# Side-chain swaps in a minibinder against a Hydrogenophaga DUF5625 protein

Target, a DUF5625 domain-containing protein from Hydrogenophaga (possibly one domain of it): MLTAPLRIPMPLDKAGHKIDVTFDVPPPPKVSHSTGYFLGLRVLFAPSDPDRKIATIDAHPVEVRVTLHRMQDGKEVPVKIWNRVDVAKGYEPSRFESFSLRDGIAISRGSFSEHSGAPPGTPDASTYVVVFGGPGEQGPGRYRLRLETLKDIPQLKGFKAFLAYERGPDR

Starting binder, 79 residues: MERLIRAVREWGRRNPKASAREWARKAREVLKEVGNGEEAVEVFRAFFQAIKKYAKEPDKELIVKHIRREENRWFLFQR

The binder's third and fourth helices met a target loop around Tyr91 and Pro93, while its fourth helix and tail lay against strands bearing target Phe38, Phe96, Phe112 and Val131. All structures and binding changes here were computed, and none was measured.

Every swap was made in the binder's working design, the best so far. Residues named as contact partners belong to the target.

## Round 1: Val41→Gln/Glu71→Gln

Val41, on helix 3, rested on target Pro93. Glu71, on helix 4, touched Pro93 and hydrogen-bonded to Ser94's backbone and side chain, close to acidic Asp86.

The pair was predicted to underperform the working design. Gln41 only grazed Ser94, and Gln71 lost the bond to that serine's side chain. Either change could have been responsible.

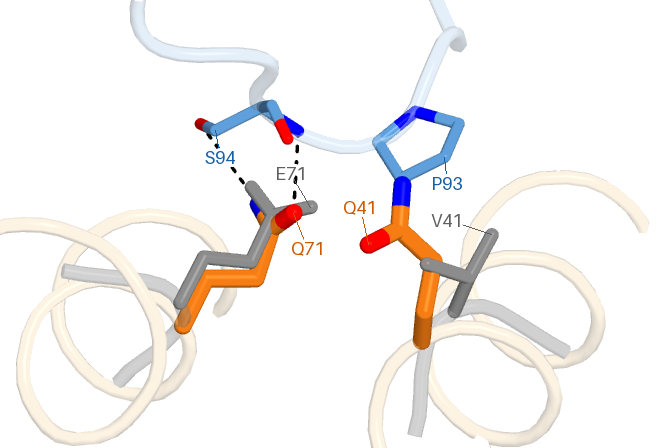
Val41→Gln/Glu71→Gln beside target Pro93 and Ser94, with old side chains gray, new ones orange and target residues blue. Here and below, any dashes link polar atoms that lie close in one sampled model; the text counts only contacts that most of the models share.

## Round 2: Arg45→Val

Arg45, on helix 3, also lay against target Pro93.

The swap made the binder less potent in the prediction. Val45 still reached Pro93, but binder Val41 no longer did, so the shorter, branched side chain may have altered how the helix sat.

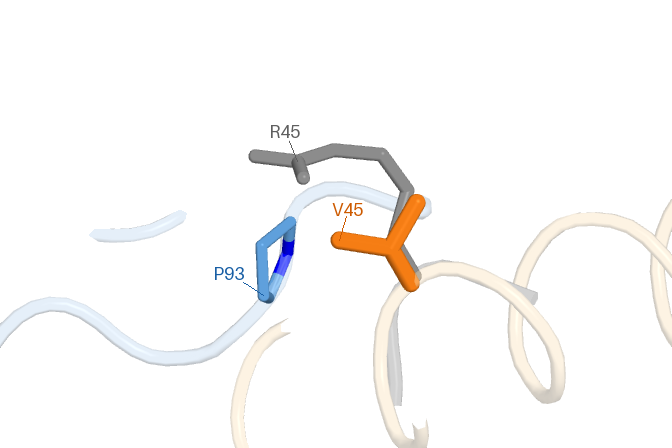
Arg45→Val beside target Pro93.

## Round 3: Glu71→Arg

This reversed the charge of the residue bonded to target Ser94, near Asp86.

The short version: likely much worse binding. No reliable pose emerged. Arginine might have paired with Asp86, but it cannot accept hydrogen bonds as a carboxylate does.

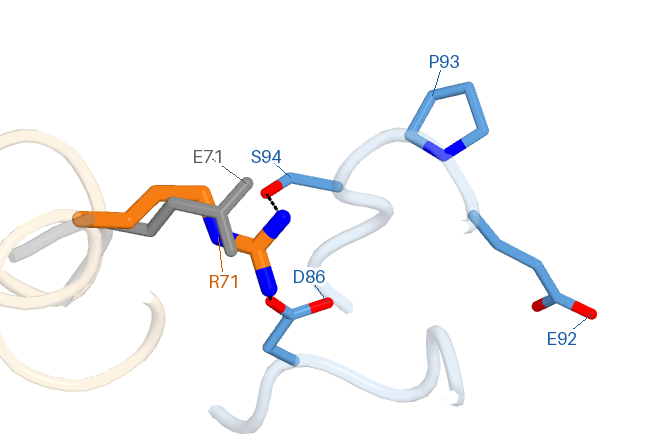
Glu71→Arg among target Asp86, Glu92, Pro93 and Ser94.

## Round 4: Phe77→Tyr/Arg79→Lys

In the tail, Phe77 nestled among target Thr35, Phe38, Phe112, Val131, Gly168 and Pro169, while Arg79 brushed Gly136.

The computed effect on binding was strongly unfavorable. The binder shifted, Tyr77 kept only Phe38, Gly168 and Pro169, and Lys79 made glancing contacts. A hydroxyl may suit this greasy pocket poorly, though it was not tested alone.

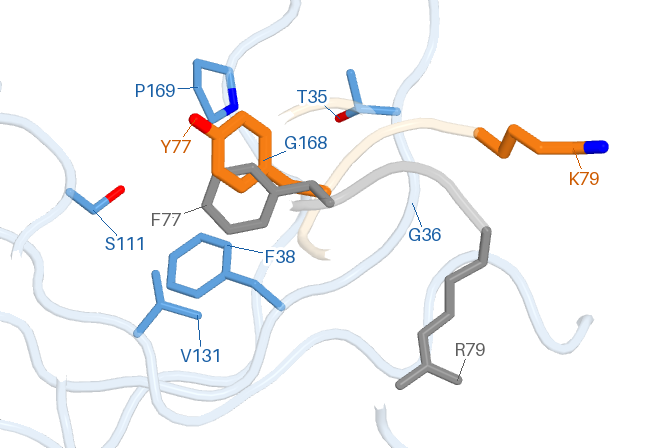
Phe77→Tyr/Arg79→Lys near target Thr35, Phe38, Val131 and Pro169.

## Round 5: Val64→Gly

Val64, on helix 4, leaned on target Tyr91.

The model suggested far lower affinity. Gly64 made no lasting contact, and a new salt bridge from binder Arg68 to Asp86 did not compensate. Glycine probably both uncovered the tyrosine ring and loosened the helix.

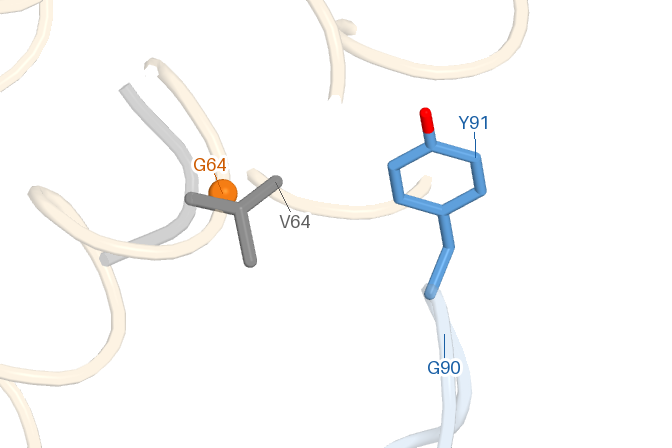
Val64→Gly beside target Gly90 and Tyr91.

## Round 6: Arg69→Phe

Arg69, on helix 4, formed a salt bridge with target Asp58 and lay across Phe112 and Tyr128.

The variant was predicted to bind more tightly, and it became the working design. Phe69 kept both aromatic partners and added Ile54, Ser111 and Ser113. Binder Lys65 took over the Asp58 bridge, so the ring apparently improved packing without leaving that charge unpaired.

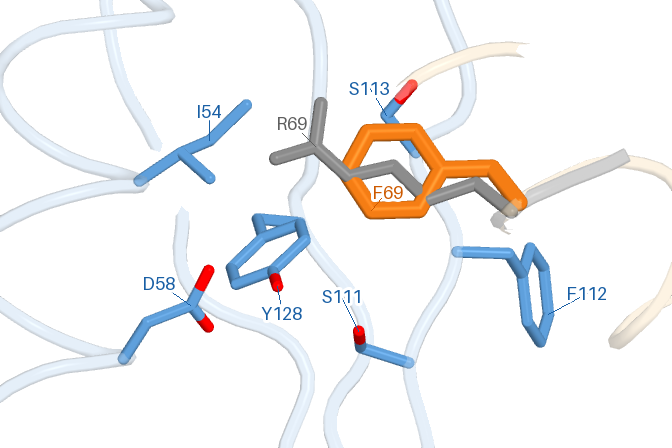
Arg69→Phe among target Ile54, Asp58, Phe112 and Tyr128.

## Round 7: Glu71→Val

Glu71 still touched target Pro93 and hydrogen-bonded to Ser94.

Valine was predicted to fall short of the working design. It touched Phe96 instead, and binder Val41 and Phe48 slipped off Pro93. The lost hydrogen bonds had probably helped hold that loop against the binder.

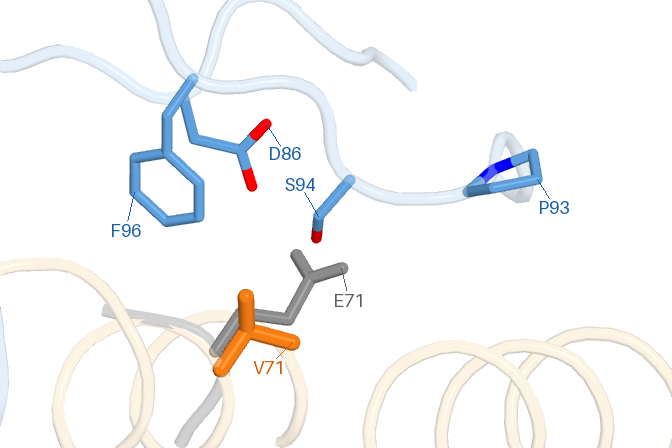
Glu71→Val near target Pro93, Ser94 and Phe96.

## Round 8: Leu62→Asp/Phe69→Asn

Leu62, on helix 4, touched target Asp51, and Phe69 covered the patch around Phe112.

Together the swaps lowered the expected potency. Asp62 had no stable partner, and Asn69 retained only Phe112. Repulsion from Asp51, reduced nonpolar packing or both could explain it.

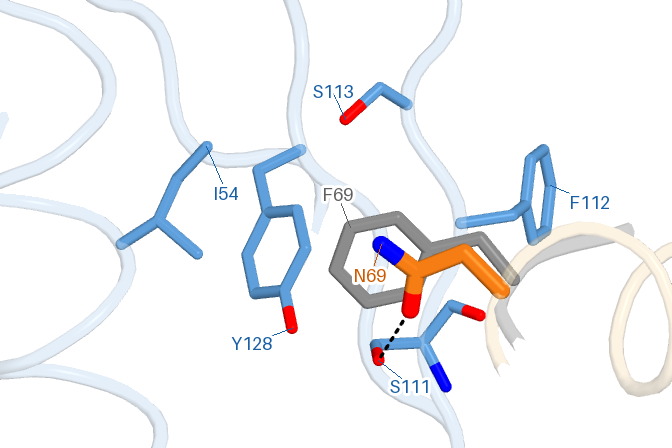
Phe69→Asn among target Ile54, Phe112 and Tyr128.

## Round 9: Arg21→Gln/Lys65→Ile

Arg21, on helix 2, rested against target His115, and Lys65, on helix 4, paired with Asp58.

In brief, much weaker binding was likely. The model could not place the binder confidently. Both positive charges went at once, so neither swap could be singled out.

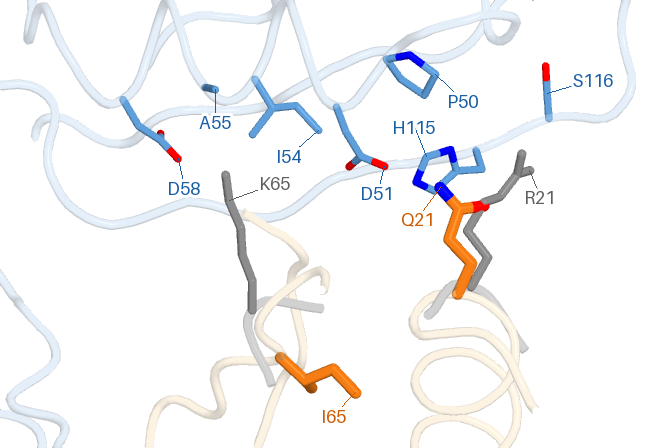
Arg21→Gln/Lys65→Ile, laid onto the earlier design's pose, near target Asp51, Asp58 and His115.

## Round 10: Arg68→His/Glu71→Met

Arg68, on helix 4, touched target Ala88 and hydrogen-bonded to the Gly90 and Glu92 backbones and to Ser94, also Glu71's partner.

The predicted effect was heavily unfavorable. His68 touched Lys89 and kept only the Gly90 bond, while Met71 met Pro93 and Ser94 without hydrogen bonding. Thinning this polar network was the likely cost.

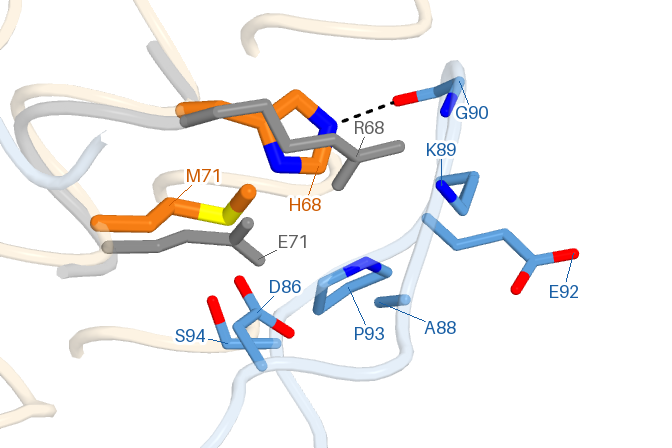
Arg68→His/Glu71→Met along target Ala88, Gly90, Glu92 and Ser94.

## Round 11: Phe69→Met/Arg79→Phe

Phe69 sat on the target's Phe112 patch. Arg79, the last residue, now lay against the like-charged Arg171.

The model suggested higher affinity, and both swaps were carried forward. Met69 touched Phe112, Ser113 and Ser116. Phe79 settled among Phe38, Trp82, Arg84, Val131, Gly133 and Gly134, and binder Arg21 gained a salt bridge to Asp124. Trading charge repulsion for aromatic packing plausibly helped, but neither swap was isolated.

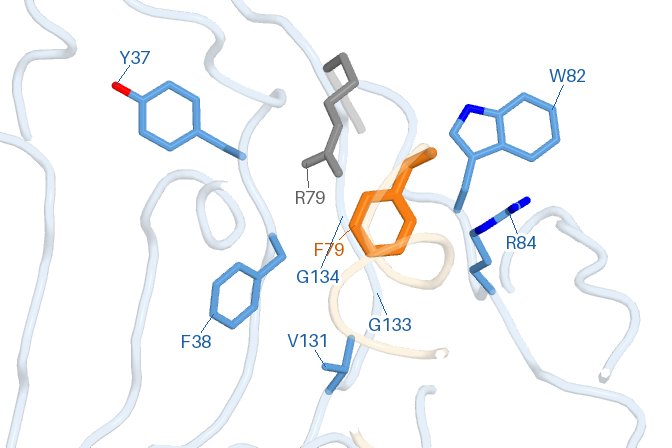
Arg79→Phe, with the old binder laid onto the new pose, among target Phe38, Trp82, Arg84 and Val131.

## Round 12: Arg28→Leu/Glu71→Asp

Arg28, on helix 2, bonded to target Ser116's backbone and touched Gly117. Glu71 held Ser94.

The complex was predicted to be far weaker than the working design's, and its pose was uncertain. Leucine's side chain cannot hydrogen-bond, and aspartate may have been too short, but their effects could not be separated.

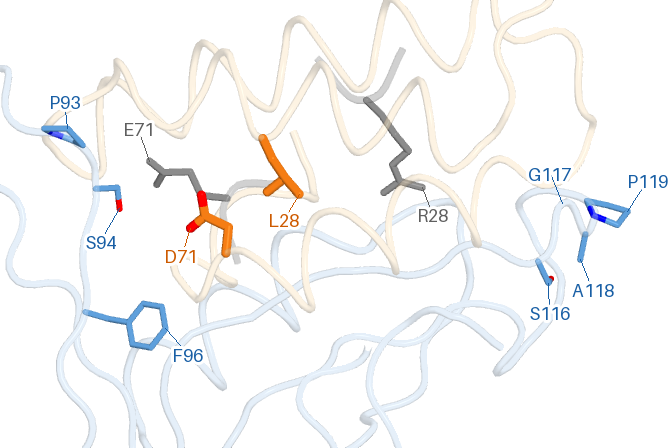
Arg28→Leu/Glu71→Asp near target Pro93, Ser94, Ser116 and Gly117.

## Round 13: Glu71→Phe

A ring replaced the carboxylate beside target Pro93 and Ser94.

This variant stood far below the working design in predicted binding. Phe71 found no consistent contact, and binder Phe48 left Pro93. As with valine, a nonpolar group seemed unable to replace the Ser94 bonds.

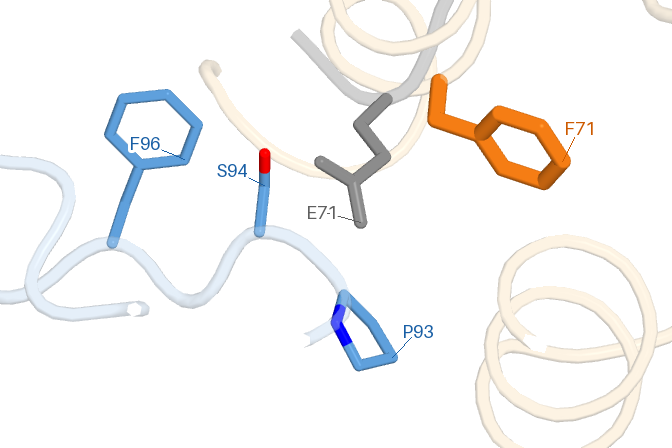
Glu71→Phe near target Pro93, Ser94 and Phe96.

## Round 14: Glu70→Tyr/Glu71→Ser

Glu70, on helix 4, only skimmed target Ser116 and Gly117, while Glu71 bonded to Ser94.

Expected potency dropped sharply, with no dependable pose. Serine may have lacked the reach for Ser94, though the bulky tyrosine could also have interfered.

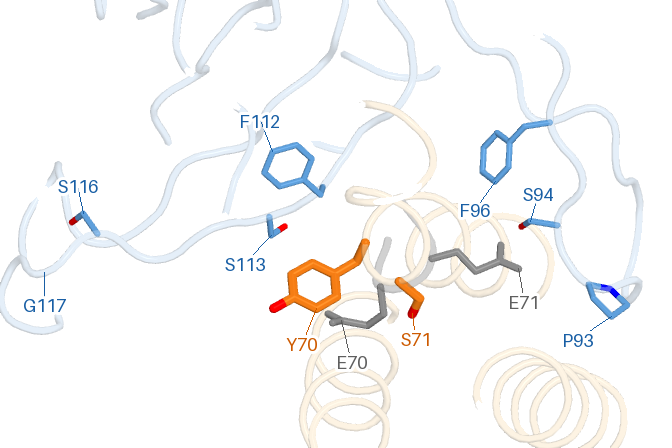
Glu70→Tyr/Glu71→Ser near target Ser94, Phe112, Ser116 and Gly117.

## Round 15: Lys52→Arg

Lys52, on helix 3, lay against target Tyr91.

The upshot: likely no change in binding, so lysine stayed. Arg52 made the same contact, suggesting that either long, positive side chain could serve.

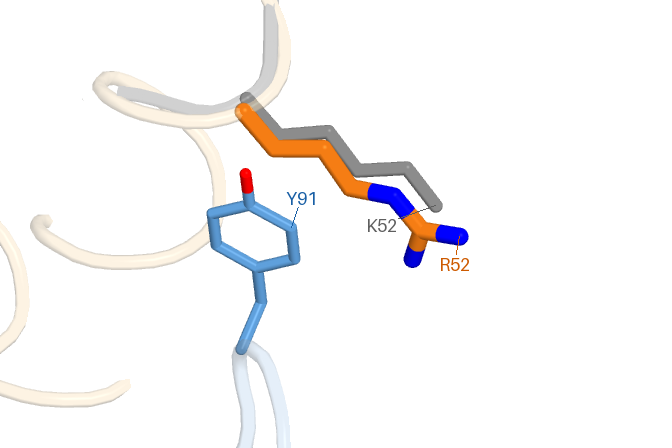
Lys52→Arg beside target Tyr91.

## Round 16: Phe48→Leu/Leu76→Asn

Phe48, on helix 3, spanned target Tyr91, Glu92 and Pro93. Leu76, in the tail, fitted against Arg84, Phe96, Ser111 and Val131.

The computed effect on binding was very unfavorable. Leu48 reached only Tyr91, and Asn76 scarcely met its surroundings. Both swaps gave up nonpolar packing, so either may have mattered.

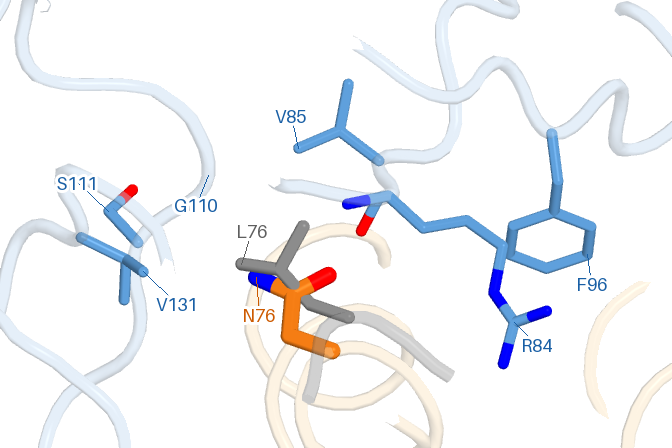
Leu76→Asn among target Arg84, Phe96, Ser111 and Val131.

## What the target wants from a binder

The best design came from round 11 and differed from the start by Arg69→Met/Arg79→Phe. It had a confidently modelled interface and far better predicted binding.

Final binder: MERLIRAVREWGRRNPKASAREWARKAREVLKEVGNGEEAVEVFRAFFQAIKKYAKEPDKELIVKHIRMEENRWFLFQF

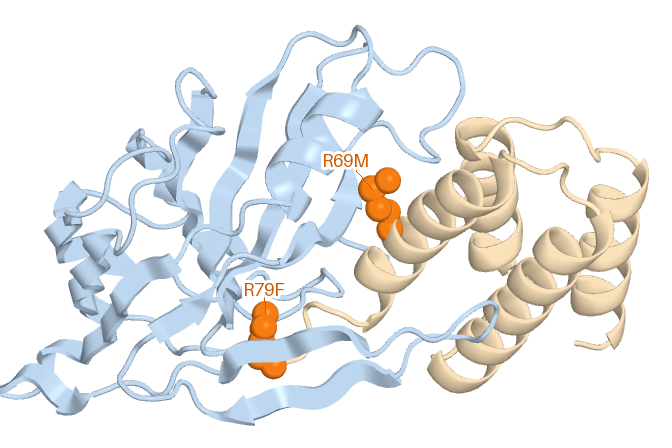
The final complex, with the target pale blue, the binder pale orange and the side chains that differ from the start as orange spheres.

At the target's Gly90 to Ser94 loop, the predictions favored hydrogen bonds backed by packing. Binder Glu71 and Arg68 supplied the bonds, while Val41, Arg45, Phe48 and Val64 covered Tyr91 and Pro93, and position 52 accepted lysine or arginine. Every variant that replaced Glu71 fared worse, including three that changed nothing else.

On the target's strands, the predictions favored nonpolar side chains: phenylalanine or methionine at binder position 69 against Phe112, and Leu76, Phe77 and Phe79 around Val131. They also favored keeping binder Arg21, Arg28 and Lys65 for their polar contacts. Apart from Phe69, the evidence for these positions came from paired swaps.

The changes to avoid, by these predictions, were replacing Glu71, shortening Val64 or Arg45, and, less certainly, adding polar groups at binder positions 69, 76 or 77.